This page follows an antibody Fv, a paired heavy-chain and light-chain variable domain, set against a polyketide synthase from the Rhizobium/Agrobacterium group; the sequence used may be just one domain of that enzyme. Every structure and every outcome below is a model's prediction, and none of it has been measured in the lab. Residues are numbered sequentially along each chain, not by an antibody numbering scheme.

Target sequence: MSDVQTKFSYAEAKTWLVEKFAYKLSVPASEIDVNKIFTDFGLDSTETLVLAGEMEQWLGFELPPTAMWYHPTIEKLANYLVEAKDLFEKGEL

Starting design, heavy-chain then light-chain: VH: QVQLVQSGAEVKKPGASVKVSCKASGYTFIDYNMVWVRQAPGQGLEWMGDLLPDYGIPFYSENFKGRVTMTRDTSTSTVYMELSSLRSEDTAVYYCARILSPGTPFSHWGQGTLVTVSS VL: DIQMTQSPSSLSASVGDRVTITCQASQDIRKYLSWYQQKPGKAPKLLIYYAKNLQDGVPSRFSGSGSGQDYTLTISSLQPEDFATYYCLQHYSITHTFGQGTKLEIK

Structure prediction before any mutation:
């Protein structure tokens, strides 16, 4: 894991998510559609919880449990993660 | 400024259906969840369900599953709630609201739509 | 579903009084709780979000506190315009749950 986590960006969040979905689905990252709704990827509720836990571990803070429901694509979720980090630093997450 | 404007009052007979509209303006319609909440006369607030307008994905309260349908028309920035098999207990004011993710400071409500179910 | 137990169901108080309304959740909701004021014939109005943050335009006599399962709305010096019914809402889970409401009557 790189030591360059001093600035959190949309691109960094999107890349992490694409790679995680590719791994979970056993496909190349290039086949991951960032605008596809998570339920259309075929992940079940257990797999979704595992992904959420891995994401929180990577972020270093907890997210609202509804984050993936309200932001149901990689593109939307990556944008939310940037906002969530800002809210966490303000004590509002 | 954010506005949610609902359709007018309805009077229905038991067994009928009602469809209430909620037109949004003043913000990017597809970026926020729309929720429906009802309030029977003299009673508290009851959540009915959410709709993700960008995707048309609803999530319904178990109390209404099977009788409620939530849809939207993105070209008019309007969400709809349809309740079927109406009973007198469905007499209520029905509100749409923009319910936000936790930690964000925004919540806006429509003016409410009275639906009266009587024989 | 997460149950929200709101108390009291009603109360009467005088102008200038300190008023306290509570909500208890059936599980930890991590401060994903908001407070609403509703006046007769009107839609609810957001007062407090994330348990303690005052919505813009809400008078500073309103405050919220709490964490875990236990949350409190306080009006530090009651004004005549504060006559209303107050609701808490949890949105920790996708299935949103309101408290049953507290009707606040002046005098």
């Amino acid at each position: 894991m790189s030591d360059v986590q001093t600035k959190f960006s949309y691109a960094e969040a999107k890349t992490w998510l694409v790679e995680k979905f590719a791994y979970k689905l056993s496909v190349p990252a290039s086949e991951i559609d960032v605008n596809k709704i998570f339920t259309d990827f075929g992940l079940d509720s257990t797999e979704t919880l595992v992904l959420a836990g891995e994401m929180e571990q990577w972020l270093g803070f907890e997210l609202p449990p509804t984050a993936m429901w309200y932001h149901p694509t990689i593109e939307k979720l990556a944008n939310y993660l940037v906002e969530a980090k800002d809210l966490f630093e303000k004590g509002e997450l | 400024q954010v506005q949610l404007v609902q359709s007018g009052a309805e009077v229905k007979k038991p067994g009928a259906s009602v469809k209430v509209s909620c037109k949004a303006s003043g913000y990017t319609f597809i970026d926020y969840n729309m929720v429906w909440v009802r309030q029977a006369p003299g009673q508290g607030l009851e959540w009915m369900g959410d709709l993700l307008p960008d995707y048309g994905i609803p999530f319904y309260s178990e109390n209404f599953k099977g009788r409620v349908t939530m849809t939207r028309d993105t070209s008019t920035s309007t969400v709809y709630m349809e309740l079927s098999s109406l009973r007198s207990e469905d007499t209520a004011v029905y509100y749409c609201a923009r319910i936000l993710s936790p930690g964000t400071p925004f919540s806006h409500w429509g003016q409410g739509t009275l639906v009266t179910v009587s024989s | 579903d997460i149950q929200m137990t709101q108390s009291p169901s009603s109360l009467s108080a005088s102008v200038g009084d300190r008023v306290t309304i509570t909500c208890q959740a059936s599980q930890d909701i991590r401060k994903y709780l908001s407070w609403y004021q509703q006046k007769p014939g009107k839609a609810p109005k957001l007062l407090i979000y994330y348990a303690k943050n005052l919505q813009d335009g809400v008078p500073s006599r309103f405050s919220g506190s709490g964490s875990g399962q236990d949350y409190t709305l306080t009006i530090s010096s009651l004004q005549p315009e504060d006559f209303a019914t107050y609701y808490c809402l949890q949105h920790y889970s996708i299935t949103h749950t309101f408290g049953q409401g507290t009707k606040l009557e002046i005098k």

In the starting model, the antibody sat over a target surface built around W69, Y70 and P72, with K76 on one side and the acidic residues E62 and E92 further out. Heavy-chain D31 and D54 both formed salt bridges with target K76. Heavy-chain Y55 covered I37, P72, T73 and K76, while heavy-chain L52 rested on Y70 and P72. On the other chain, light-chain R30 paired with target E62, Y32 and Y92 met the prolines P64 and P65, I94 sat against W69 and Y70, and Y50 reached the tail of the target at G91, E92 and L93. This was the first template. Each candidate was compared with the template of the moment and replaced it only if it was predicted to bind better.

## Candidate 1: heavy-chain Y55F and G103Y

Y55 lay across target I37, P72, T73 and K76. G103, in CDR-H3, had no lasting contact. Honestly, this double mutant looked like a step backward in the predictions, so the template stayed. F55 kept all of its predecessor's contacts, and Y103 gained P64, L93 and an H-bond to Y80. However, light-chain Y50 lost its H-bond to the backbone of L93, which may have offset the gain.

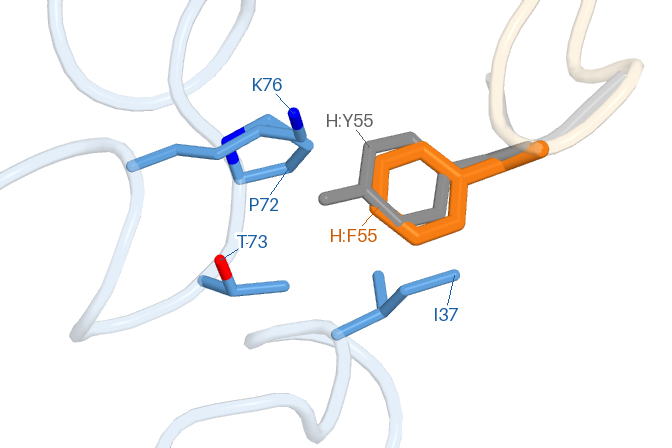
Heavy-chain Y55F near target I37, P72, T73 and K76, with the old side chain in gray, the new one in orange and the target's residues in blue. These views use one predicted model apiece and draw its polar contacts as dashes; the text counts only contacts that most of the models share.

## Candidate 2: heavy-chain D50T and light-chain Y50T

Heavy-chain D50 only grazed target Y70. Light-chain Y50 touched G91, E92 and L93 and H-bonded to the backbone of L93. Of the two, the template and this variant, the predicted better binder was the template, which was kept. Heavy-chain T50 made firmer contact with Y70, but light-chain T50 merely grazed E92 and L93. The smaller side chain probably gave up too much at the target's tail, though the pair doesn't isolate that.

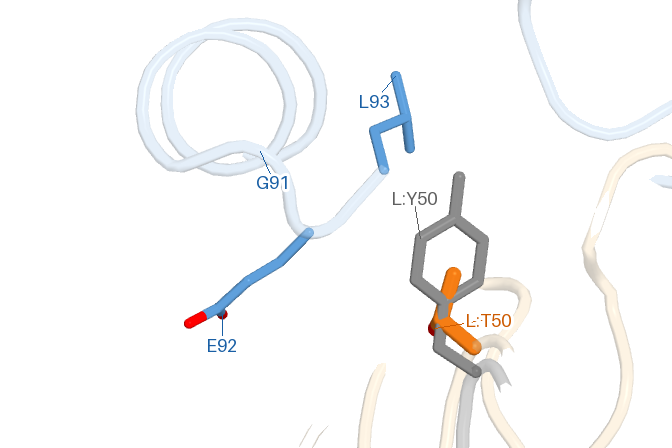
Light-chain Y50T near target G91, E92 and L93.

## Candidate 3: light-chain Y32I and I94Y

Y32 rested on target P64, and I94 on W69 and Y70. With both swaps, this binder was predicted to grip the target far worse, and the template was unchanged. The model couldn't place either new side chain with confidence, so the contacts give no firm reason for the drop.

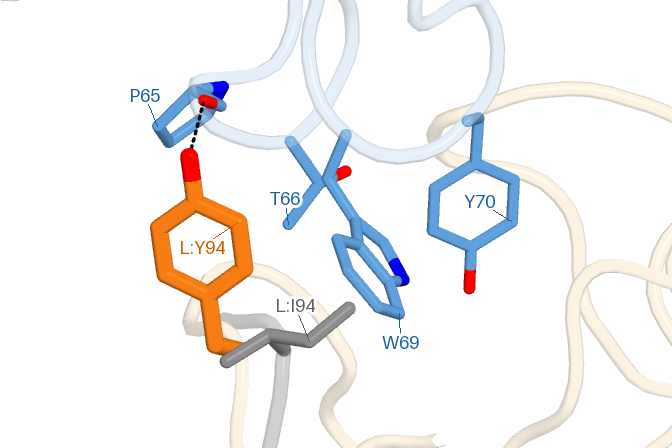
Light-chain I94Y near target P65, T66, W69 and Y70.

## Candidate 4: heavy-chain D54E and light-chain H96K

D54 held a salt bridge with target K76, and light-chain H96 an H-bond with Y70. According to the structural model, the pair increased binding to the target, and this candidate became the template. E54 kept the salt bridge, K96 kept the H-bond, and heavy-chain F59 now met Y70 as well. Both swaps preserved the polar contact already there, so the contacts don't show which one mattered.

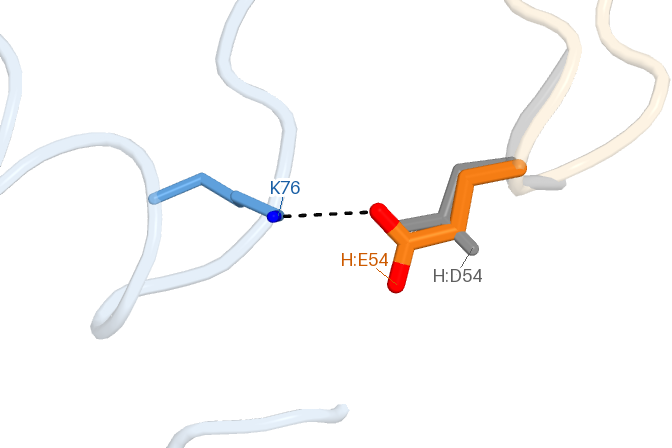
Heavy-chain D54E near target K76.

## Candidate 5: heavy-chain G103Y and P105E

Neither G103 nor P105 had a lasting contact with the target. For this pair, the model expected binding to rise, and it was carried forward as the template. Y103 now lay against target E92 and H-bonded to its backbone, while P102 reached L87 and T104 reached Y70. E105 still touched nothing steadily. The tyrosine's new contacts are the likelier source of the gain, but the two swaps weren't separated.

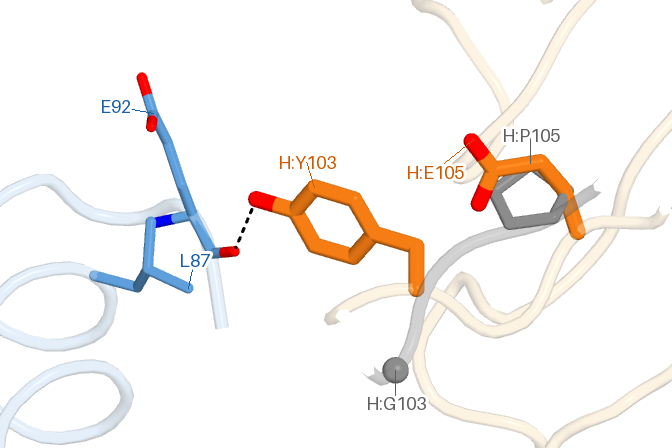
Heavy-chain G103Y and P105E near target L87 and E92.

## Candidate 6: heavy-chain Y55F and Y103F

Y55 covered target I37, P72, T73 and K76; Y103 rested on E92 and H-bonded to its backbone. Here's what the pair was predicted to do to this binder: it kept affinity about unchanged, and the template stayed. F55 held every contact, and F103 still lay against E92 but without the H-bond. Both swaps removed a hydroxyl and kept the ring, which suggests the aromatic surface did most of the work.

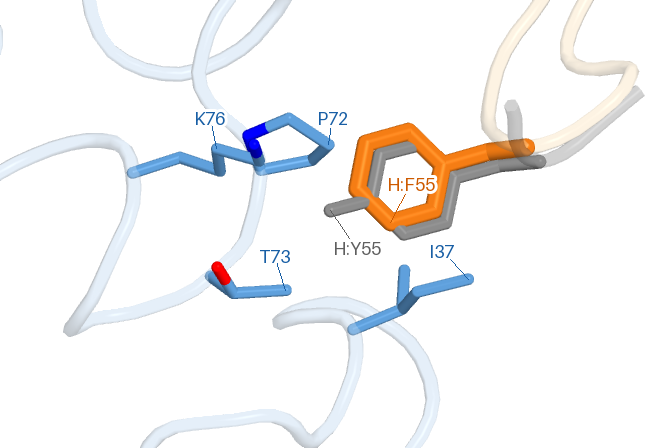
Heavy-chain Y55F near target I37, P72, T73 and K76.

## Candidate 7: heavy-chain Y55M and light-chain Y50I

Y55 had its usual four target contacts, and light-chain Y50 touched E92 and L93 with an H-bond to the backbone of L93. Honestly, this looked like a step backward on the model's ranking, and the template was kept. M55 held only I37, and I50 just grazed E92. Both swaps replaced a tyrosine with an aliphatic side chain, and the loss of ring surface probably counted against the pair.

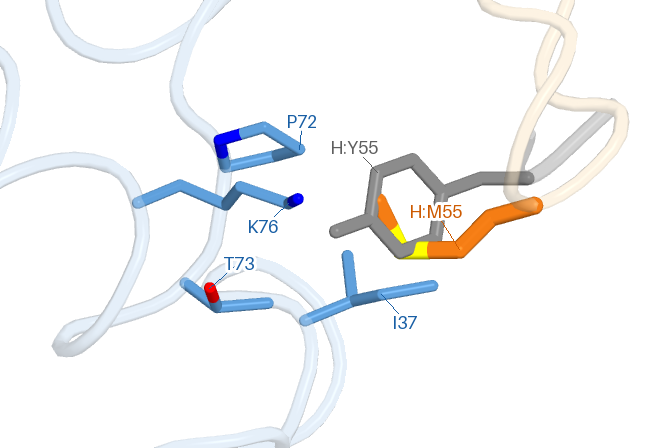
Heavy-chain Y55M near target I37, P72, T73 and K76.

## Candidate 8: heavy-chain N33Y and Y103D

N33 sat close to target Y70 with only slight contact, while Y103 held E92. Of the two, the template and this variant, the predicted better binder was the template, by a wide margin. Y33 did gain contact with Y70 and an H-bond to its backbone, but L52 and F59 both lost Y70, and D103 touched nothing steadily. A bulky residue at 33 may have displaced its neighbors, and an acid at 103 is poorly suited to a spot near E92.

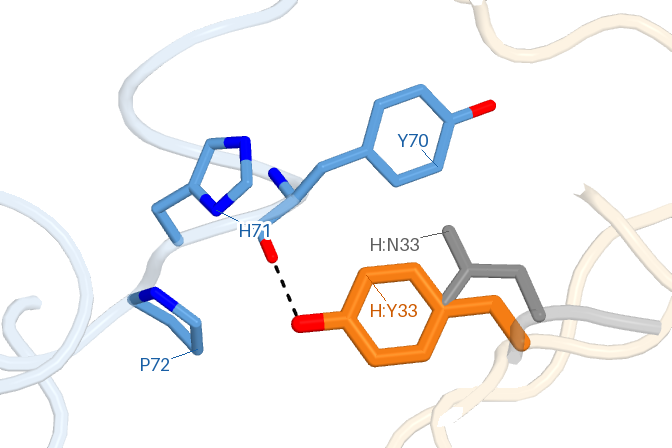
Heavy-chain N33Y near target Y70, H71 and P72.

## Candidate 9: heavy-chain Y55S and Y103E

Y55 covered target I37, P72, T73 and K76, and Y103 held E92. With these swaps, the binder was predicted to grip the target far worse, leaving the template in place. S55 had no lasting contact, and E103 moved to L87. Serine is too small to replace the ring, and glutamate brings negative charge near the acidic E83 and E92; either could have contributed.

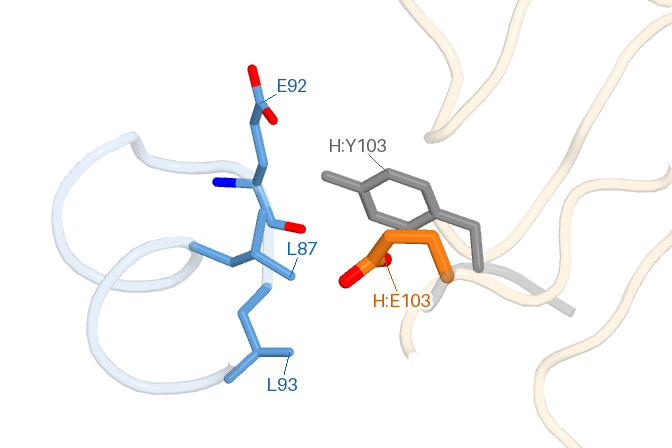
Heavy-chain Y103E near target L87, E92 and L93.

## Candidate 10: heavy-chain Y55G and light-chain K31R

Y55 had the same four target contacts, and light-chain K31 grazed G91. According to the structural model, this pair sharply decreased binding, and the template stood. G55 only skimmed I37, R31 only skimmed L93, and the whole pose shifted. Heavy-chain D31 regained a salt bridge with K76, but L52 and F59 lost Y70. K31R kept its charge, so the missing side chain at 55 is the likelier cause.

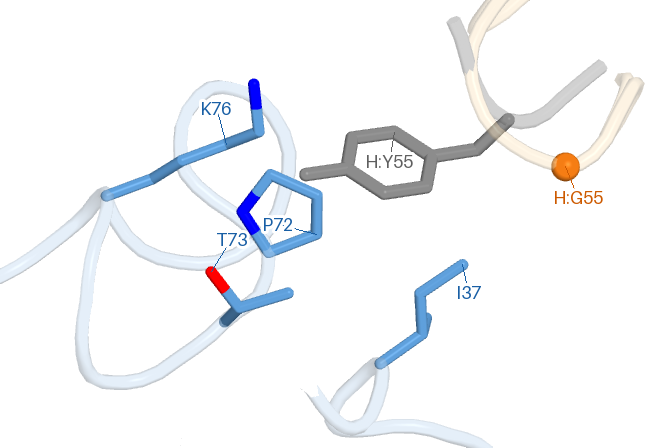
Heavy-chain Y55G near target I37, P72, T73 and K76.

## Candidate 11: heavy-chain L52M and light-chain K96L

L52 sat on target Y70 and P72, and light-chain K96 H-bonded to Y70. For this pair, the model expected binding to fall, and the template was kept. M52 touched W69 and P72 instead, L96 had no lasting contact, and both F59 and light-chain I94 came away from Y70. Leucine can't replace lysine's H-bond, which probably loosened the hold on Y70.

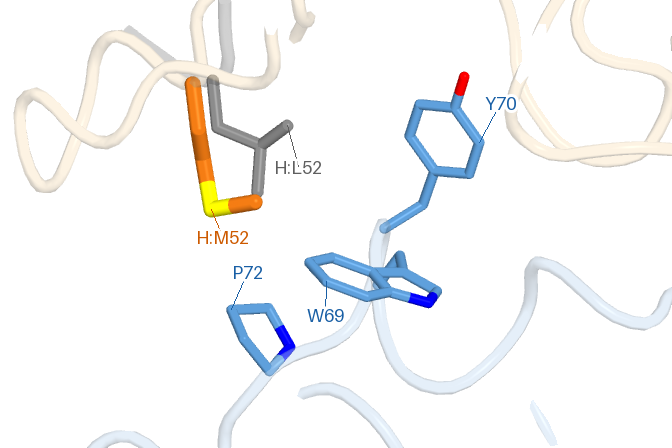
Heavy-chain L52M near target W69, Y70 and P72.

## Candidate 12: light-chain H91T and S93T

H91 made no lasting contact, and S93 lightly touched target P65 and T66. Here's what the pair was predicted to do: it raised affinity, and this candidate became the template. T91 and T93 made only light contacts, with T66 and with P65 and T66. Light-chain Y92 added P64 and heavy-chain Y103 added L93, but light-chain Y50 lost E92 and its H-bond to the backbone of L93. These mixed changes don't really explain the gain.

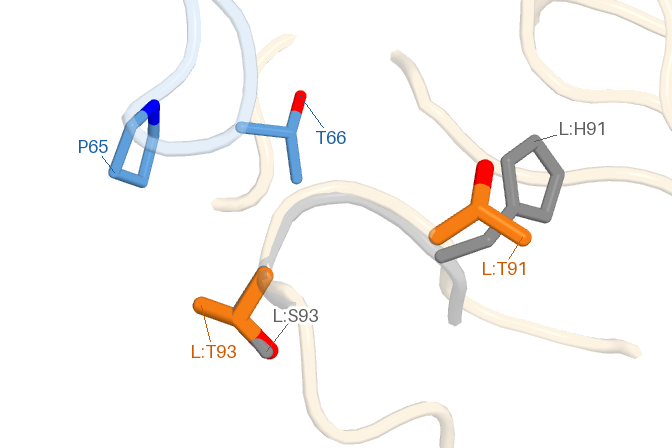
Light-chain S93T and H91T near target P65 and T66.

## Candidate 13: heavy-chain Y103H and light-chain K96Y

Y103 rested on target L93 and H-bonded to the backbone of E92; light-chain K96 H-bonded to Y70. Honestly, this looked like a big step backward in the predictions, and the template remained. Both new residues kept their H-bonds, but H103 lost L93, and heavy-chain F59 and P102 lost Y70 and E83. Histidine's smaller ring may cover less of the target, so an H-bond alone didn't seem to be enough.

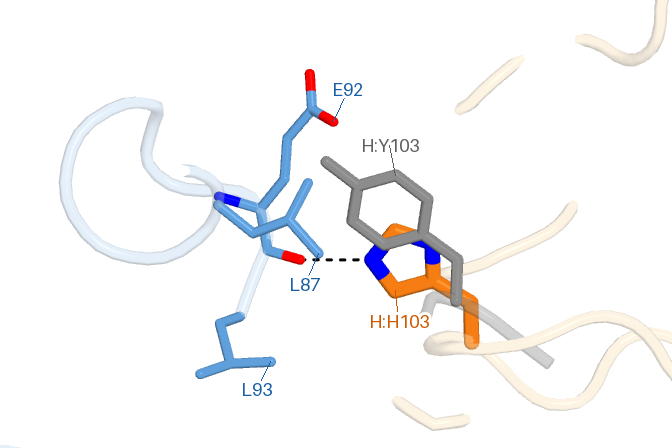
Heavy-chain Y103H near target L87, E92 and L93.

## Candidate 14: heavy-chain N33R and S101Y

N33 and S101 both made slight contacts, N33 with target Y70 and S101 with H71, Y80 and E83. Of the two, the template and this variant, the predicted better binder was clearly the template. Yet the new residues gained plenty: R33 met Y70 and the backbone of W69, and Y101 touched P64, Y70, H71 and Y80 and H-bonded to T66 and the backbone of A67. Meanwhile D50 and L52 lost Y70. Two large side chains probably crowded out contacts that were already working.

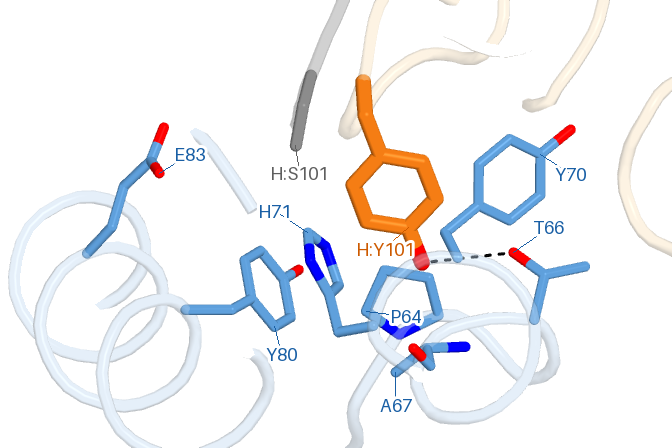
Heavy-chain S101Y near target P64, T66, A67, Y70, H71, Y80 and E83.

## Candidate 15: light-chain T91D and I94P

T91 grazed target T66, while I94 sat against T66, W69 and Y70. With this pair, the binder was predicted to grip the target far worse, and the template held. D91 still grazed T66, but P94 kept only T66, and heavy-chain L52 and F59 lost Y70. Proline offers less greasy surface than isoleucine, which fits the loss of the aromatic pair.

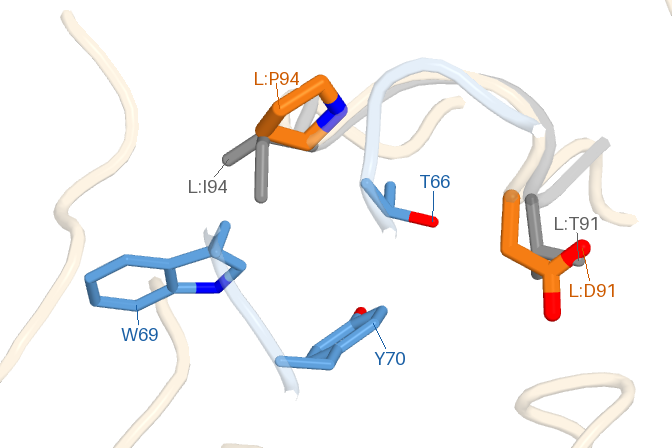
Light-chain I94P and T91D near target T66, W69 and Y70.

## Candidate 16: heavy-chain N33Y and light-chain Y92H

N33 grazed target Y70, and light-chain Y92 covered P64 and P65. According to the structural model, the two swaps greatly decreased binding, and the template was unchanged. Y33 again gained Y70 and its backbone, but F59 lost Y70 and heavy-chain Y55 lost K76. H92 kept P65 and gave up P64. Bulk at 33 and a smaller, more polar ring at 92 are both plausible causes.

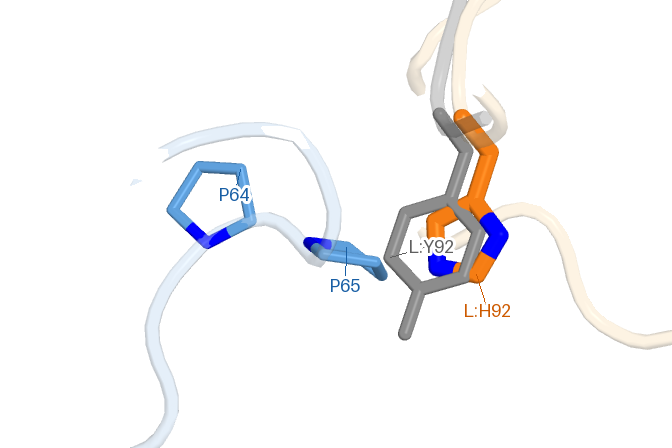
Light-chain Y92H near target P64 and P65.

## Candidate 17: heavy-chain L52V and Y55S

L52 rested on target Y70 and P72, and Y55 on I37, P72, T73 and K76. For this pair, the model expected binding to fall a long way, and the template stayed. V52 kept both contacts, but S55 held only I37 and P72, and light-chain I94 lost T66 and W69. Less side-chain surface at both positions is the likely problem, even with D31 back in a salt bridge with K76.

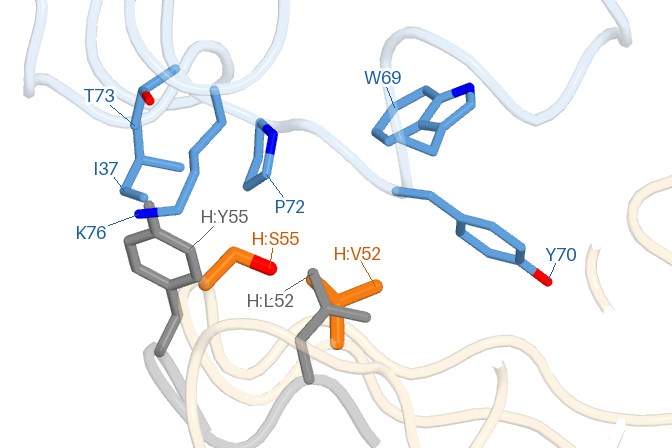
Heavy-chain Y55S and L52V near target I37, W69, Y70, P72, T73 and K76.

## The final design

The best design overall was the template set by candidate 12. It carried heavy-chain D54E, G103Y and P105E with light-chain H91T, S93T and H96K, and was predicted to bind far better than the starting design.

Final design, heavy-chain then light-chain: VH: QVQLVQSGAEVKKPGASVKVSCKASGYTFIDYNMVWVRQAPGQGLEWMGDLLPEYGIPFYSENFKGRVTMTRDTSTSTVYMELSSLRSEDTAVYYCARILSPYTEFSHWGQGTLVTVSS VL: DIQMTQSPSSLSASVGDRVTITCQASQDIRKYLSWYQQKPGKAPKLLIYYAKNLQDGVPSRFSGSGSGQDYTLTISSLQPEDFATYYCLQTYTITKTFGQGTKLEIK

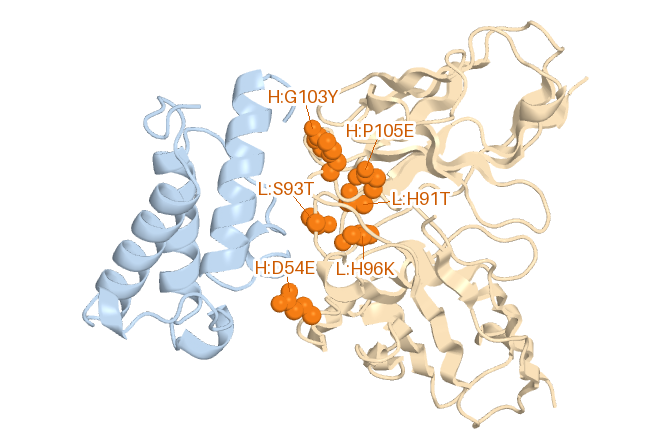
The whole final complex, with the target in pale blue, the binder in pale orange and the side chains that differ from the start as orange spheres.

## What this target wants from a binder

The predictions favor a binder that covers W69, Y70 and P72 with greasy and aromatic side chains and places charge only where the target offers its opposite. Swaps came in pairs, so most of these lessons carry some doubt.

Heavy-chain 55 wants an aromatic ring over I37, P72, T73 and K76. Phenylalanine held level in one pair and fell in another, while methionine, serine and glycine always fell. Heavy-chain 52 favors leucine, since methionine and valine both came in losing pairs. Heavy-chain 54 wants an acid for K76; aspartate and glutamate both made that salt bridge.

Heavy-chain 103 suits tyrosine, reaching E92 and L93. Phenylalanine looked tolerable, but histidine, aspartate and glutamate all came in pairs that fell far, and acids make little sense beside E83 and E92. Heavy-chain 33 is best left as a small asparagine: tyrosine and arginine gained contacts there, yet every such candidate fell far.

On the light chain, position 96 favors lysine H-bonded to Y70. Leucine lost that bond, and tyrosine kept it but still sat in a losing pair. Position 94 wants isoleucine, not tyrosine or proline, and tyrosines look best at 32, 50 and 92. Threonines at 91 and 93 came with a gain the contacts don't explain. R30, paired with E62, was never varied, but its charge suits that spot.

The broader caution is that new contacts aren't enough. Several candidates gained them and still fell, often as established contacts with Y70 were lost.